# Nanobody interface with an Actinomycetota GIY-YIG nuclease family protein

Target sequence: MPYVYLLRCADGSIYCGWTTDVQQRLAAHHKGTASRYTRSRSPIELAAVMPVADRSAALREEARIKRLPRAAKLELISRRRAADLRAPPKSRSGGPEWPSRS

Starting nanobody (VHH): EVQLVESGGGLVQPGRSLTLSCAASGFVFEFSLMGWYRQAPGKQRELVAAIKGDSTKYADSVKGRFTISRDNAKNSIYLQMNSLRPEDTALYYCAKYRYIGTVWDVDPAKYYWGQGTQVTVSS

Structure prediction before any mutation:
Amino acid sequence: MPYVYLLRCADGSIYCGWTTDVQQRLAAHHKGTASRYTRSRSPIELAAVMPVADRSAALREEARIKRLPRAAKLELISRRRAADLRAPPKSRSGGPEWPSRS
Amino acid sequence: EVQLVESGGGLVQPGRSLTLSCAASGFVFEFSLMGWYRQAPGKQRELVAAIKGDSTKYADSVKGRFTISRDNAKNSIYLQMNSLRPEDTALYYCAKYRYIGTVWDVDPAKYYWGQGTQVTVSS
């Protein structure tokens, strides 16, 4: 299952990427082998992780998010965390709730 | 905002068991490095157990007696403490590592902390 993810960098900037293996990708960012952008801006925090339907959806969503201004990326992170707090108490198989216009 | 709420501490006799719980919110729970630390009066805060994904780590003093686990549906981690000893007496803290990483980093400055729950093991 592919994921789109957002990282908060030490300079306050927001990095967006996608992966089929979140732990492996985060380990690569930690080692400094995933991106020169995040390597030069350590330490890095994980801000959001969102499953997507397939690779094509991951590429489209990554491209869409990368074009957002920083304030919109922060709003997306905030909305994702609010959706997590309102999630049902029992696990659901569906993907994370996205704001429809973000 | 990161919130960590511990529960389950108490007074127990040596040889008995307790289960600590930590309810978490305000961060991506499933992929976070989390753990339990403890601090006895006059001592430094020390790692007890940590969990990241399916990987776990334990202090030598608790191996074979304590088990850390996680429940992603409840956004919670647990510490099952068996065969408790008086030297396990401490304030137990739930902790969440702030940054991404694969290294078992024990630096307290790099963690978010709960308020702690007291465990007292006494006759």

The site on this GIY-YIG nuclease family protein centres on a strand, Glu45 to Val49, and the loop residues Pro43 and Ile44 that precede it. Flanking it are the target's helical stretches Val22 to His30 and Arg80 to Leu85. Numbering is sequential along each chain and follows no antibody scheme. Below, target residues are labelled as such, and all others belong to the binder.

In the starting design, CDR1 lays Val28 on the strand and Phe31 against target Val22, Gln23 and Val49, while framework Ser25 meets target Leu85. In CDR3, Arg98 forms a salt bridge with target Glu45, Tyr99 covers the target loop, and Ile100 sits between helix and strand, its backbone hydrogen-bonded to target His30 and to the backbone of target Ile44.

All structures and effects here are computed predictions, unconfirmed by experiment. Each mutant is built on the current lead and compared with it, and its substitutions carry forward only if it does better.

## CDR3 and the edge of CDR1

For binding to the target, G26M with Y99W is predicted to be detrimental. Gly26 in CDR1 only grazes target Arg81, whereas Met26 lies against target Leu46 and Ala47 in a different pose. Trp99 covers the same target residues as the tyrosine, Pro43 to Glu45. The added bulk may push the nanobody into a poorer fit, though either substitution could be responsible.

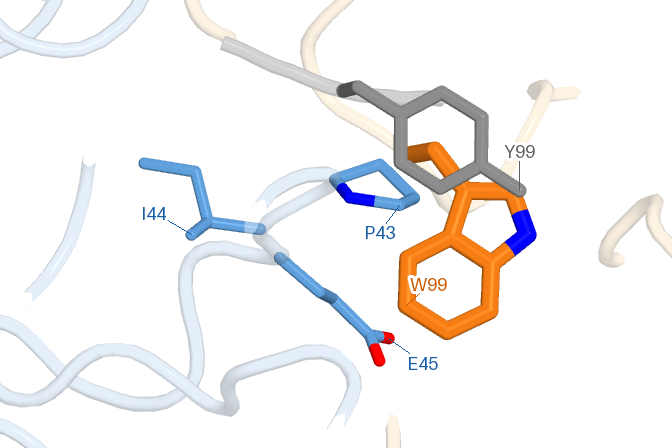
Y99W beside target Pro43, Ile44 and Glu45, with the old side chain gray, the new one orange and target residues blue, as in all close-ups. In every panel, a dashed line is a polar contact in that particular model; the text goes by what most predictions agree on, which may be fewer bonds.

Looking at T102S with V106T, the computed binding verdict is neutral, so the current lead stays. Serine lacks threonine's methyl group, and the contact with target Ala27 disappears as the pose shifts. Position 106 has no stable partner before or after. The contact made by Thr102 therefore seems to contribute little.

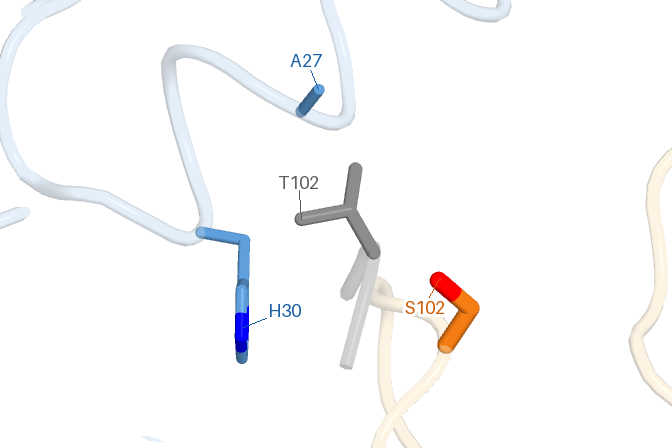
T102S near target Ala27 and His30.

For the R98Y and T102N mutant, the predicted strength of binding shrinks sharply. No reliable pose emerges, so the new contacts are unknown. Tyrosine cannot replace the charge that Arg98 offers target Glu45, which is a plausible cause, although the asparagine may also matter.

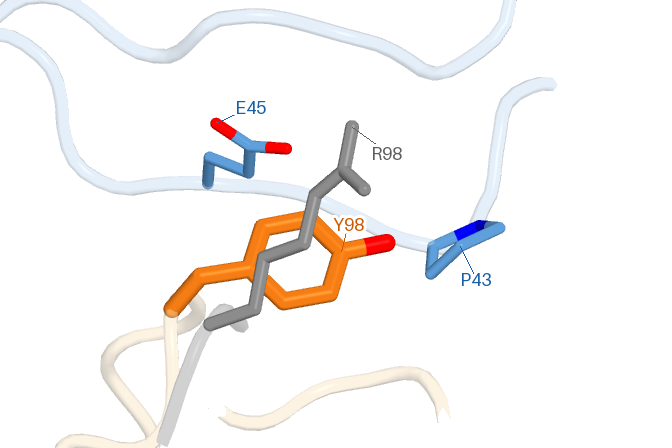
R98Y laid onto the earlier pose, with target Pro43 and Glu45.

## CDR1 and CDR2 beside the helices

Predicted affinity with F31Y and K52L improves on the current lead, and both are kept. In a shifted pose, Tyr31 retains target Val22 and Val49 but trades target Gln23 for target Leu26 and Leu46. This more hydrophobic setting may suit the ring better. Position 52 in CDR2 only brushes target Gln23 as either lysine or leucine, but its share of the gain cannot be separated.

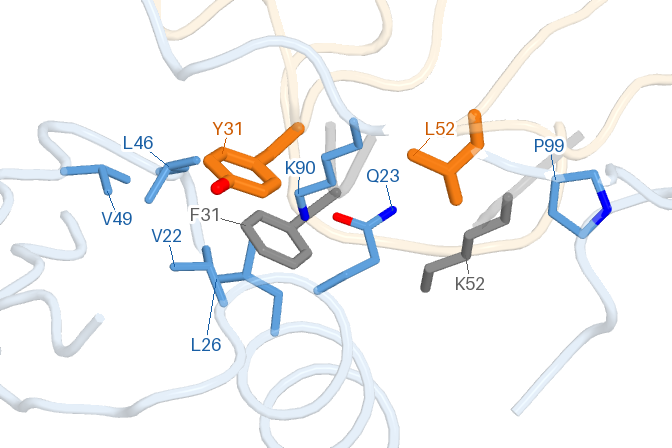
F31Y and K52L with target residues including Val22, Gln23, Leu26, Leu46 and Val49.

For binding to the target, Y31F with T102S is modelled as detrimental. The restored phenylalanine leaves target Leu26 and Leu46 for target Tyr3 and Gln23, while position 102 stays in marginal contact with target His30. Because T102S was part of a neutral pair earlier, the result points toward a preference for tyrosine at 31.

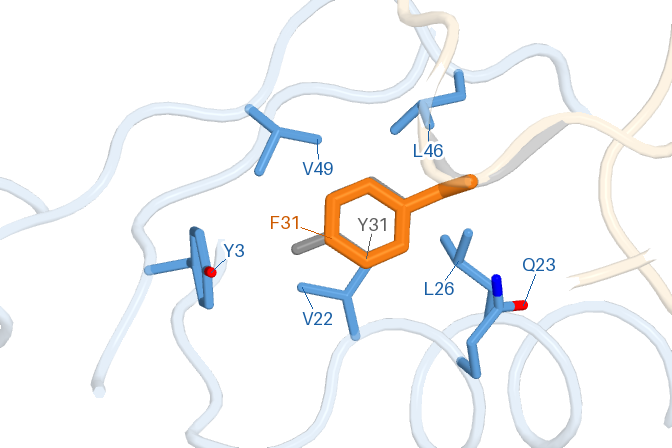
Y31F, with the old binder laid onto the new pose, among target Tyr3, Val22, Gln23, Leu26, Leu46 and Val49.

Looking at G26R with S55R, the predicted binding verdict is unfavorable. Where glycine skimmed target Arg81, Arg26 brings a positive charge close to target Arg80, so repulsion is a likely cost. Position 55 in CDR2 makes no lasting contact in either form.

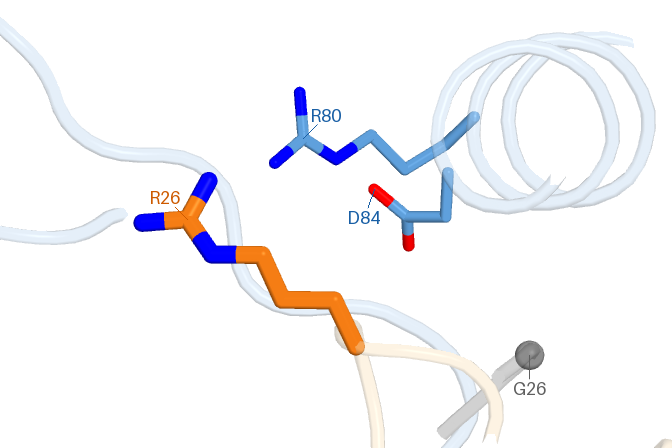
G26R, with the old binder laid onto the new pose, near target Arg80 and Asp84.

## Between the target helix and strand

For the Y31L and I100A mutant, the expected strength of binding falls steeply, and the nanobody cannot be placed with confidence. Leucine removes the aromatic ring at 31, and alanine removes most of a side chain that rested on target His29, His30, Ile44 and Leu46. Hydrophobic packing probably suffers in both loops.

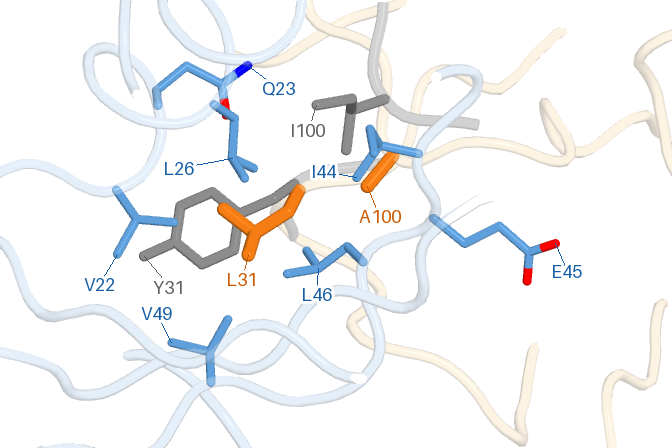
I100A and Y31L laid onto the earlier pose, with target residues including Val22, Leu26, Ile44 and Leu46.

Computed affinity with R98L and I100V declines far below the current lead, with no dependable pose. Leucine cannot form the salt bridge to target Glu45, and valine is a carbon shorter than isoleucine. Lost charge pairing, looser packing or both could explain the result.

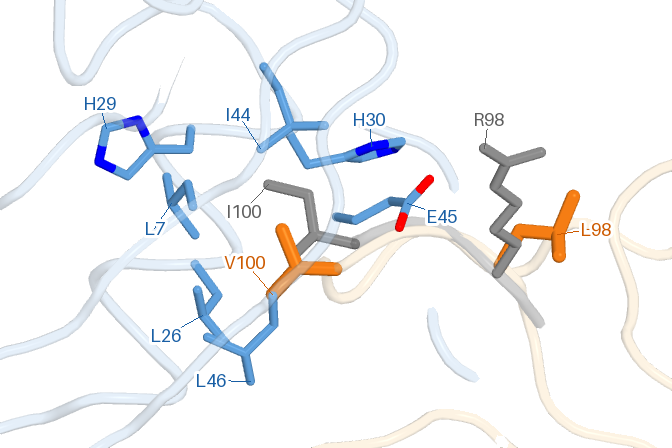
I100V and R98L laid onto the earlier pose, with target residues including His30, Ile44 and Glu45.

For binding to the target, G101I with T102I is predicted to be strongly detrimental. The original residues touch target His30 only lightly, and the mutant has no convincing placement. Adjacent bulky, branched side chains may crowd the helix or restrict a turn that glycine allows.

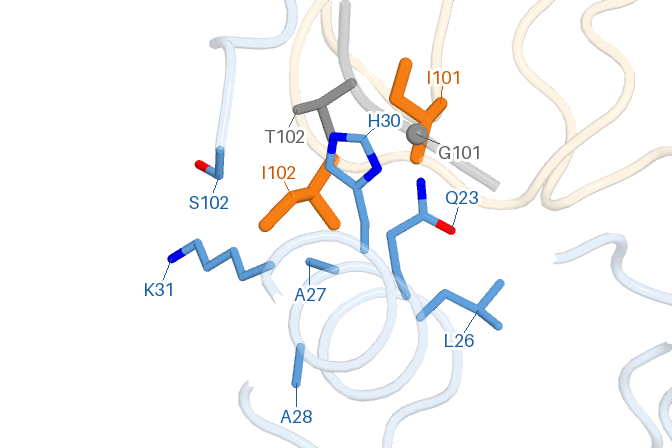
T102I and G101I laid onto the earlier pose, with target residues including Leu26, Ala27 and His30.

Looking at G101F with W104Y, the modelled binding verdict is highly unfavorable, and the pose is uncertain. Trp104 has no stable target contact to lose, while Gly101 lies beside target His30. Suspicion again falls on replacing the glycine, although this pair does not isolate it.

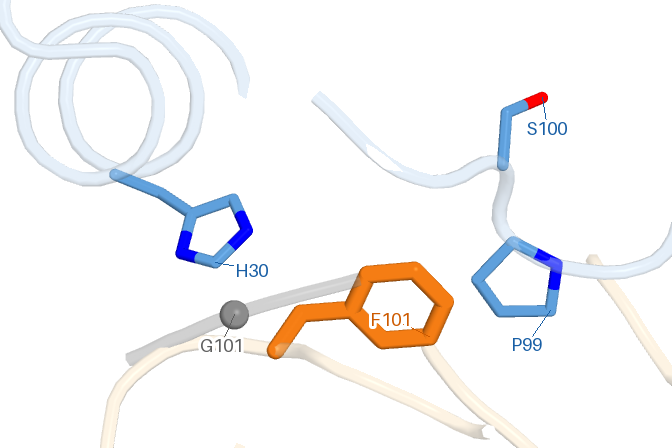
G101F laid onto the earlier pose, near target His30, Pro99 and Ser100.

For the L52I and I100F mutant, the computed strength of binding shrinks greatly. There is no trustworthy pose to inspect. Leu52 is peripheral, whereas Ile100 is tucked between target His30 and Ile44, where a rigid phenyl ring may fit poorly.

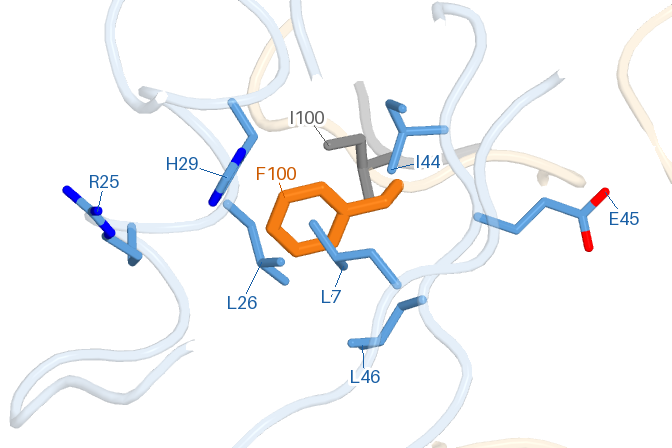
I100F laid onto the earlier pose, with target residues including Leu26, His29, Ile44 and Leu46.

Predicted affinity with I100M and G101T drops far below the current lead, again without a credible pose. Methionine is hydrophobic but longer and more flexible than isoleucine, and threonine puts a branched side chain next to target His30. Either could disturb the backbone hydrogen bonds at position 100.

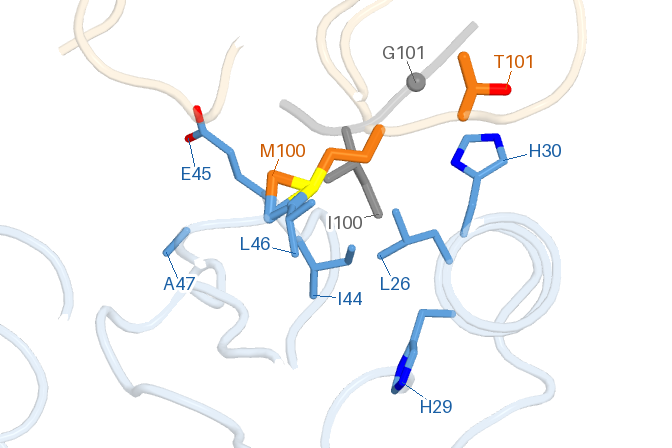
I100M and G101T with target residues including Leu26, His29, His30 and Ile44.

## CDR2 and its neighbouring loops

For binding to the target, Y31V with L52S is expected to be severely detrimental. The complex is too uncertain to show new contacts. Valine is probably too short to span target Val22, Leu26, Leu46 and Val49 as tyrosine does, and the effect of serine near target Gln23 is unresolved.

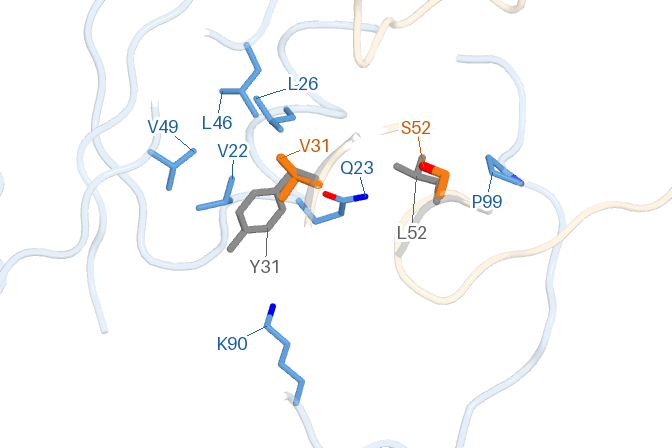
Y31V and L52S laid onto the earlier pose, with target residues including Val22, Gln23, Leu26 and Val49.

Looking at D54G with W104D, the predicted binding verdict is strongly favorable, and this mutant becomes the current lead. Neither position 54 in CDR2 nor 104 in CDR3 holds a stable target contact before or after. The pose shifts, with Ile100 gaining target Leu26 and both Tyr31 and Ile100 losing target Leu46. These contacts do not explain so large a gain, which may arise indirectly through loop shape.

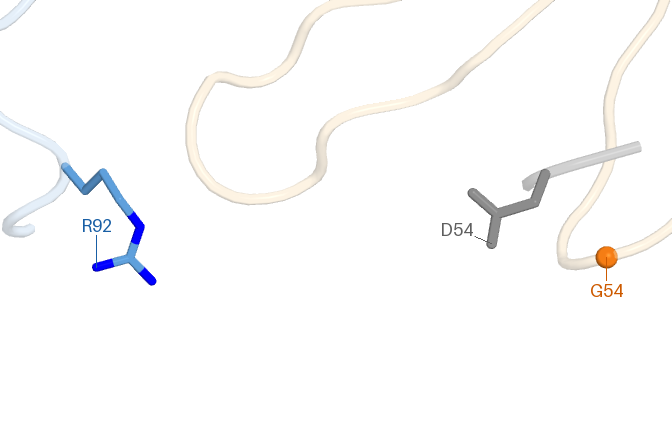
D54G with target Arg92.

## CDR3 and CDR1 along the strand

For the R98H and G101H mutant, the modelled strength of binding falls sharply, and no pose is well supported. Histidine is shorter than arginine and mostly uncharged at neutral pH, so it is probably a poor partner for target Glu45. At 101, it adds a ring beside target His30 where there was no side chain.

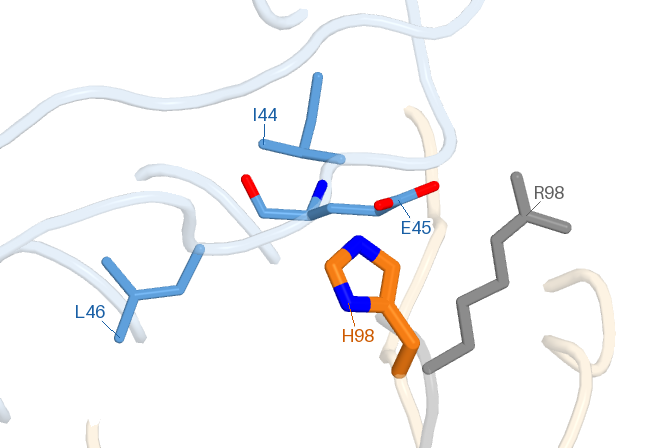
R98H laid onto the earlier pose, with target Ile44, Glu45 and Leu46.

Expected affinity with R98K and I100W declines steeply from the current lead. In a different pose, Lys98 hardly reaches target Glu45 and forms no salt bridge despite its charge. Trp100 lies along target Leu26, Ala27 and His30, keeping the backbone bond to target Ile44 but losing the one to target His30. Lysine's shorter reach, the indole's bulk or both may unseat CDR3.

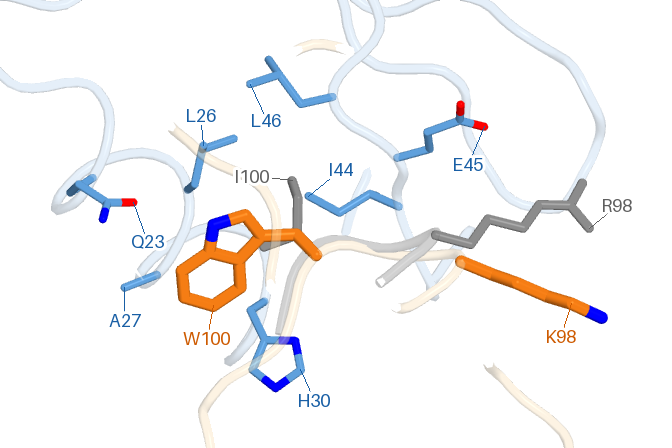
I100W and R98K with target residues including Leu26, Ala27, His30, Ile44 and Glu45.

For binding to the target, Y99K with D105L is computed to be very detrimental, leaving the placement unresolved. Lysine lacks the flat ring that covers target Pro43, Ile44 and Glu45, and leucine removes a polar group near target His30. Either loss could matter.

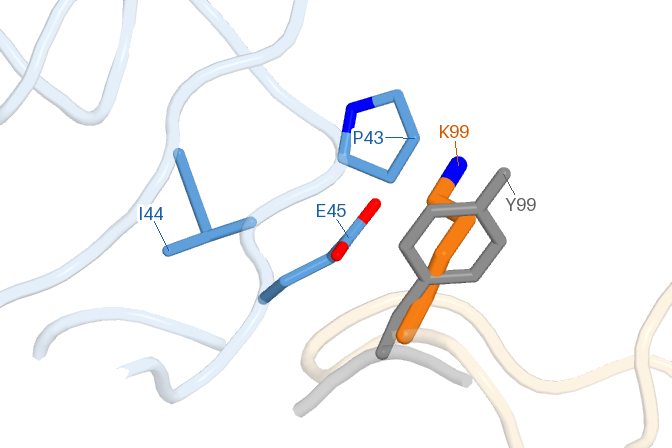
Y99K laid onto the earlier pose, against target Pro43, Ile44 and Glu45.

Looking at G101Y with T102M, the predicted binding verdict is strongly unfavorable. Tyr101 now presses against target His30, which Met102 only skims, and the shifted pose brings binder Leu33, Ala50 and Lys57 onto target Trp98. However, binder Arg98 loses its packing and salt bridge with target Glu45, and Ile100 loses its backbone bond to target His30. The new packing apparently cannot make up for those interactions.

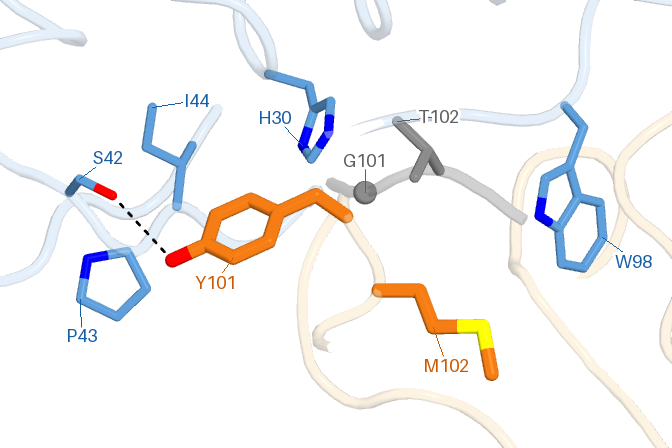
G101Y and T102M with target His30, Ser42, Pro43, Ile44 and Trp98.

For the V28Y and I100L mutant, the predicted strength of binding grows, and both substitutions are kept. Tyr28 retains valine's contacts with target Leu46, Ala48 and Val49, extends to target Asp84 and Leu85, and hydrogen-bonds to that aspartate. Leu100 gives up packing against target His30 but still meets target Leu26 and Ile44, with its backbone bonds intact.

As the pose shifts, the backbones of Gly26 and Glu30 gain hydrogen bonds to target Arg81 and Gln23 respectively, and Tyr31 regains target Leu46. The wider CDR1 footprint is a plausible source of the gain, though leucine may contribute too.

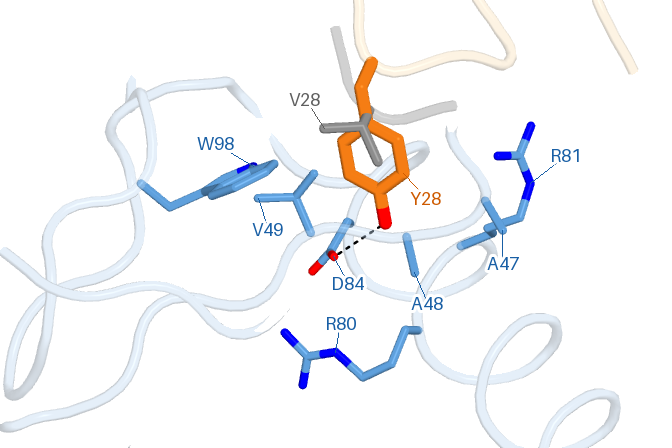
V28Y with target residues including Ala48, Val49, Arg81 and Asp84.

## The whole interface

The best design overall carries V28Y, F31Y, K52L, D54G, I100L and W104D. It is predicted to bind far better than the starting nanobody, and its interface is modelled with confidence.

Final sequence: EVQLVESGGGLVQPGRSLTLSCAASGFYFEYSLMGWYRQAPGKQRELVAAILGGSTKYADSVKGRFTISRDNAKNSIYLQMNSLRPEDTALYYCAKYRYLGTVDDVDPAKYYWGQGTQVTVSS

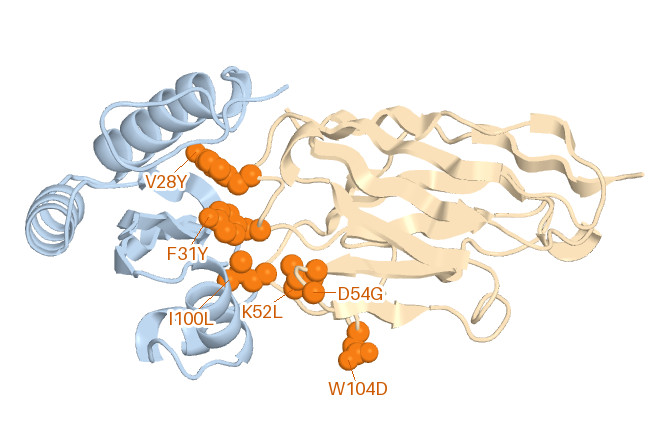
The final complex, with the target pale blue, the binder pale orange and side chains that differ from the start as orange spheres.

Because substitutions come in pairs, preferences at single positions are inferences. In CDR3, the predictions favor arginine at 98 for the salt bridge to target Glu45, tyrosine at 99 over the target loop, and leucine or isoleucine at 100, sized to pack against target Leu26 and Ile44 while preserving the backbone hydrogen bonds. They also favor glycine at 101 and retain Asp105, which hydrogen-bonds to target His30 in the final model.

In CDR1, they favor tyrosine at 31 on the hydrophobic patch of target Val22, Leu26, Leu46 and Val49, and tyrosine at 28 to reach from the strand to target Asp84. Positions outside the contact surface also deserve attention, as the joint benefit of Gly54 and Asp104 suggests.

The predictions disfavor mutants that replace Arg98 or Gly101, put a small aliphatic residue at 31, or make position 100 smaller, aromatic or unbranched. They also argue against long side chains at 26, including a positive charge near target Arg80, and against extra packing that comes at the cost of the CDR3 salt bridge and backbone hydrogen bonds.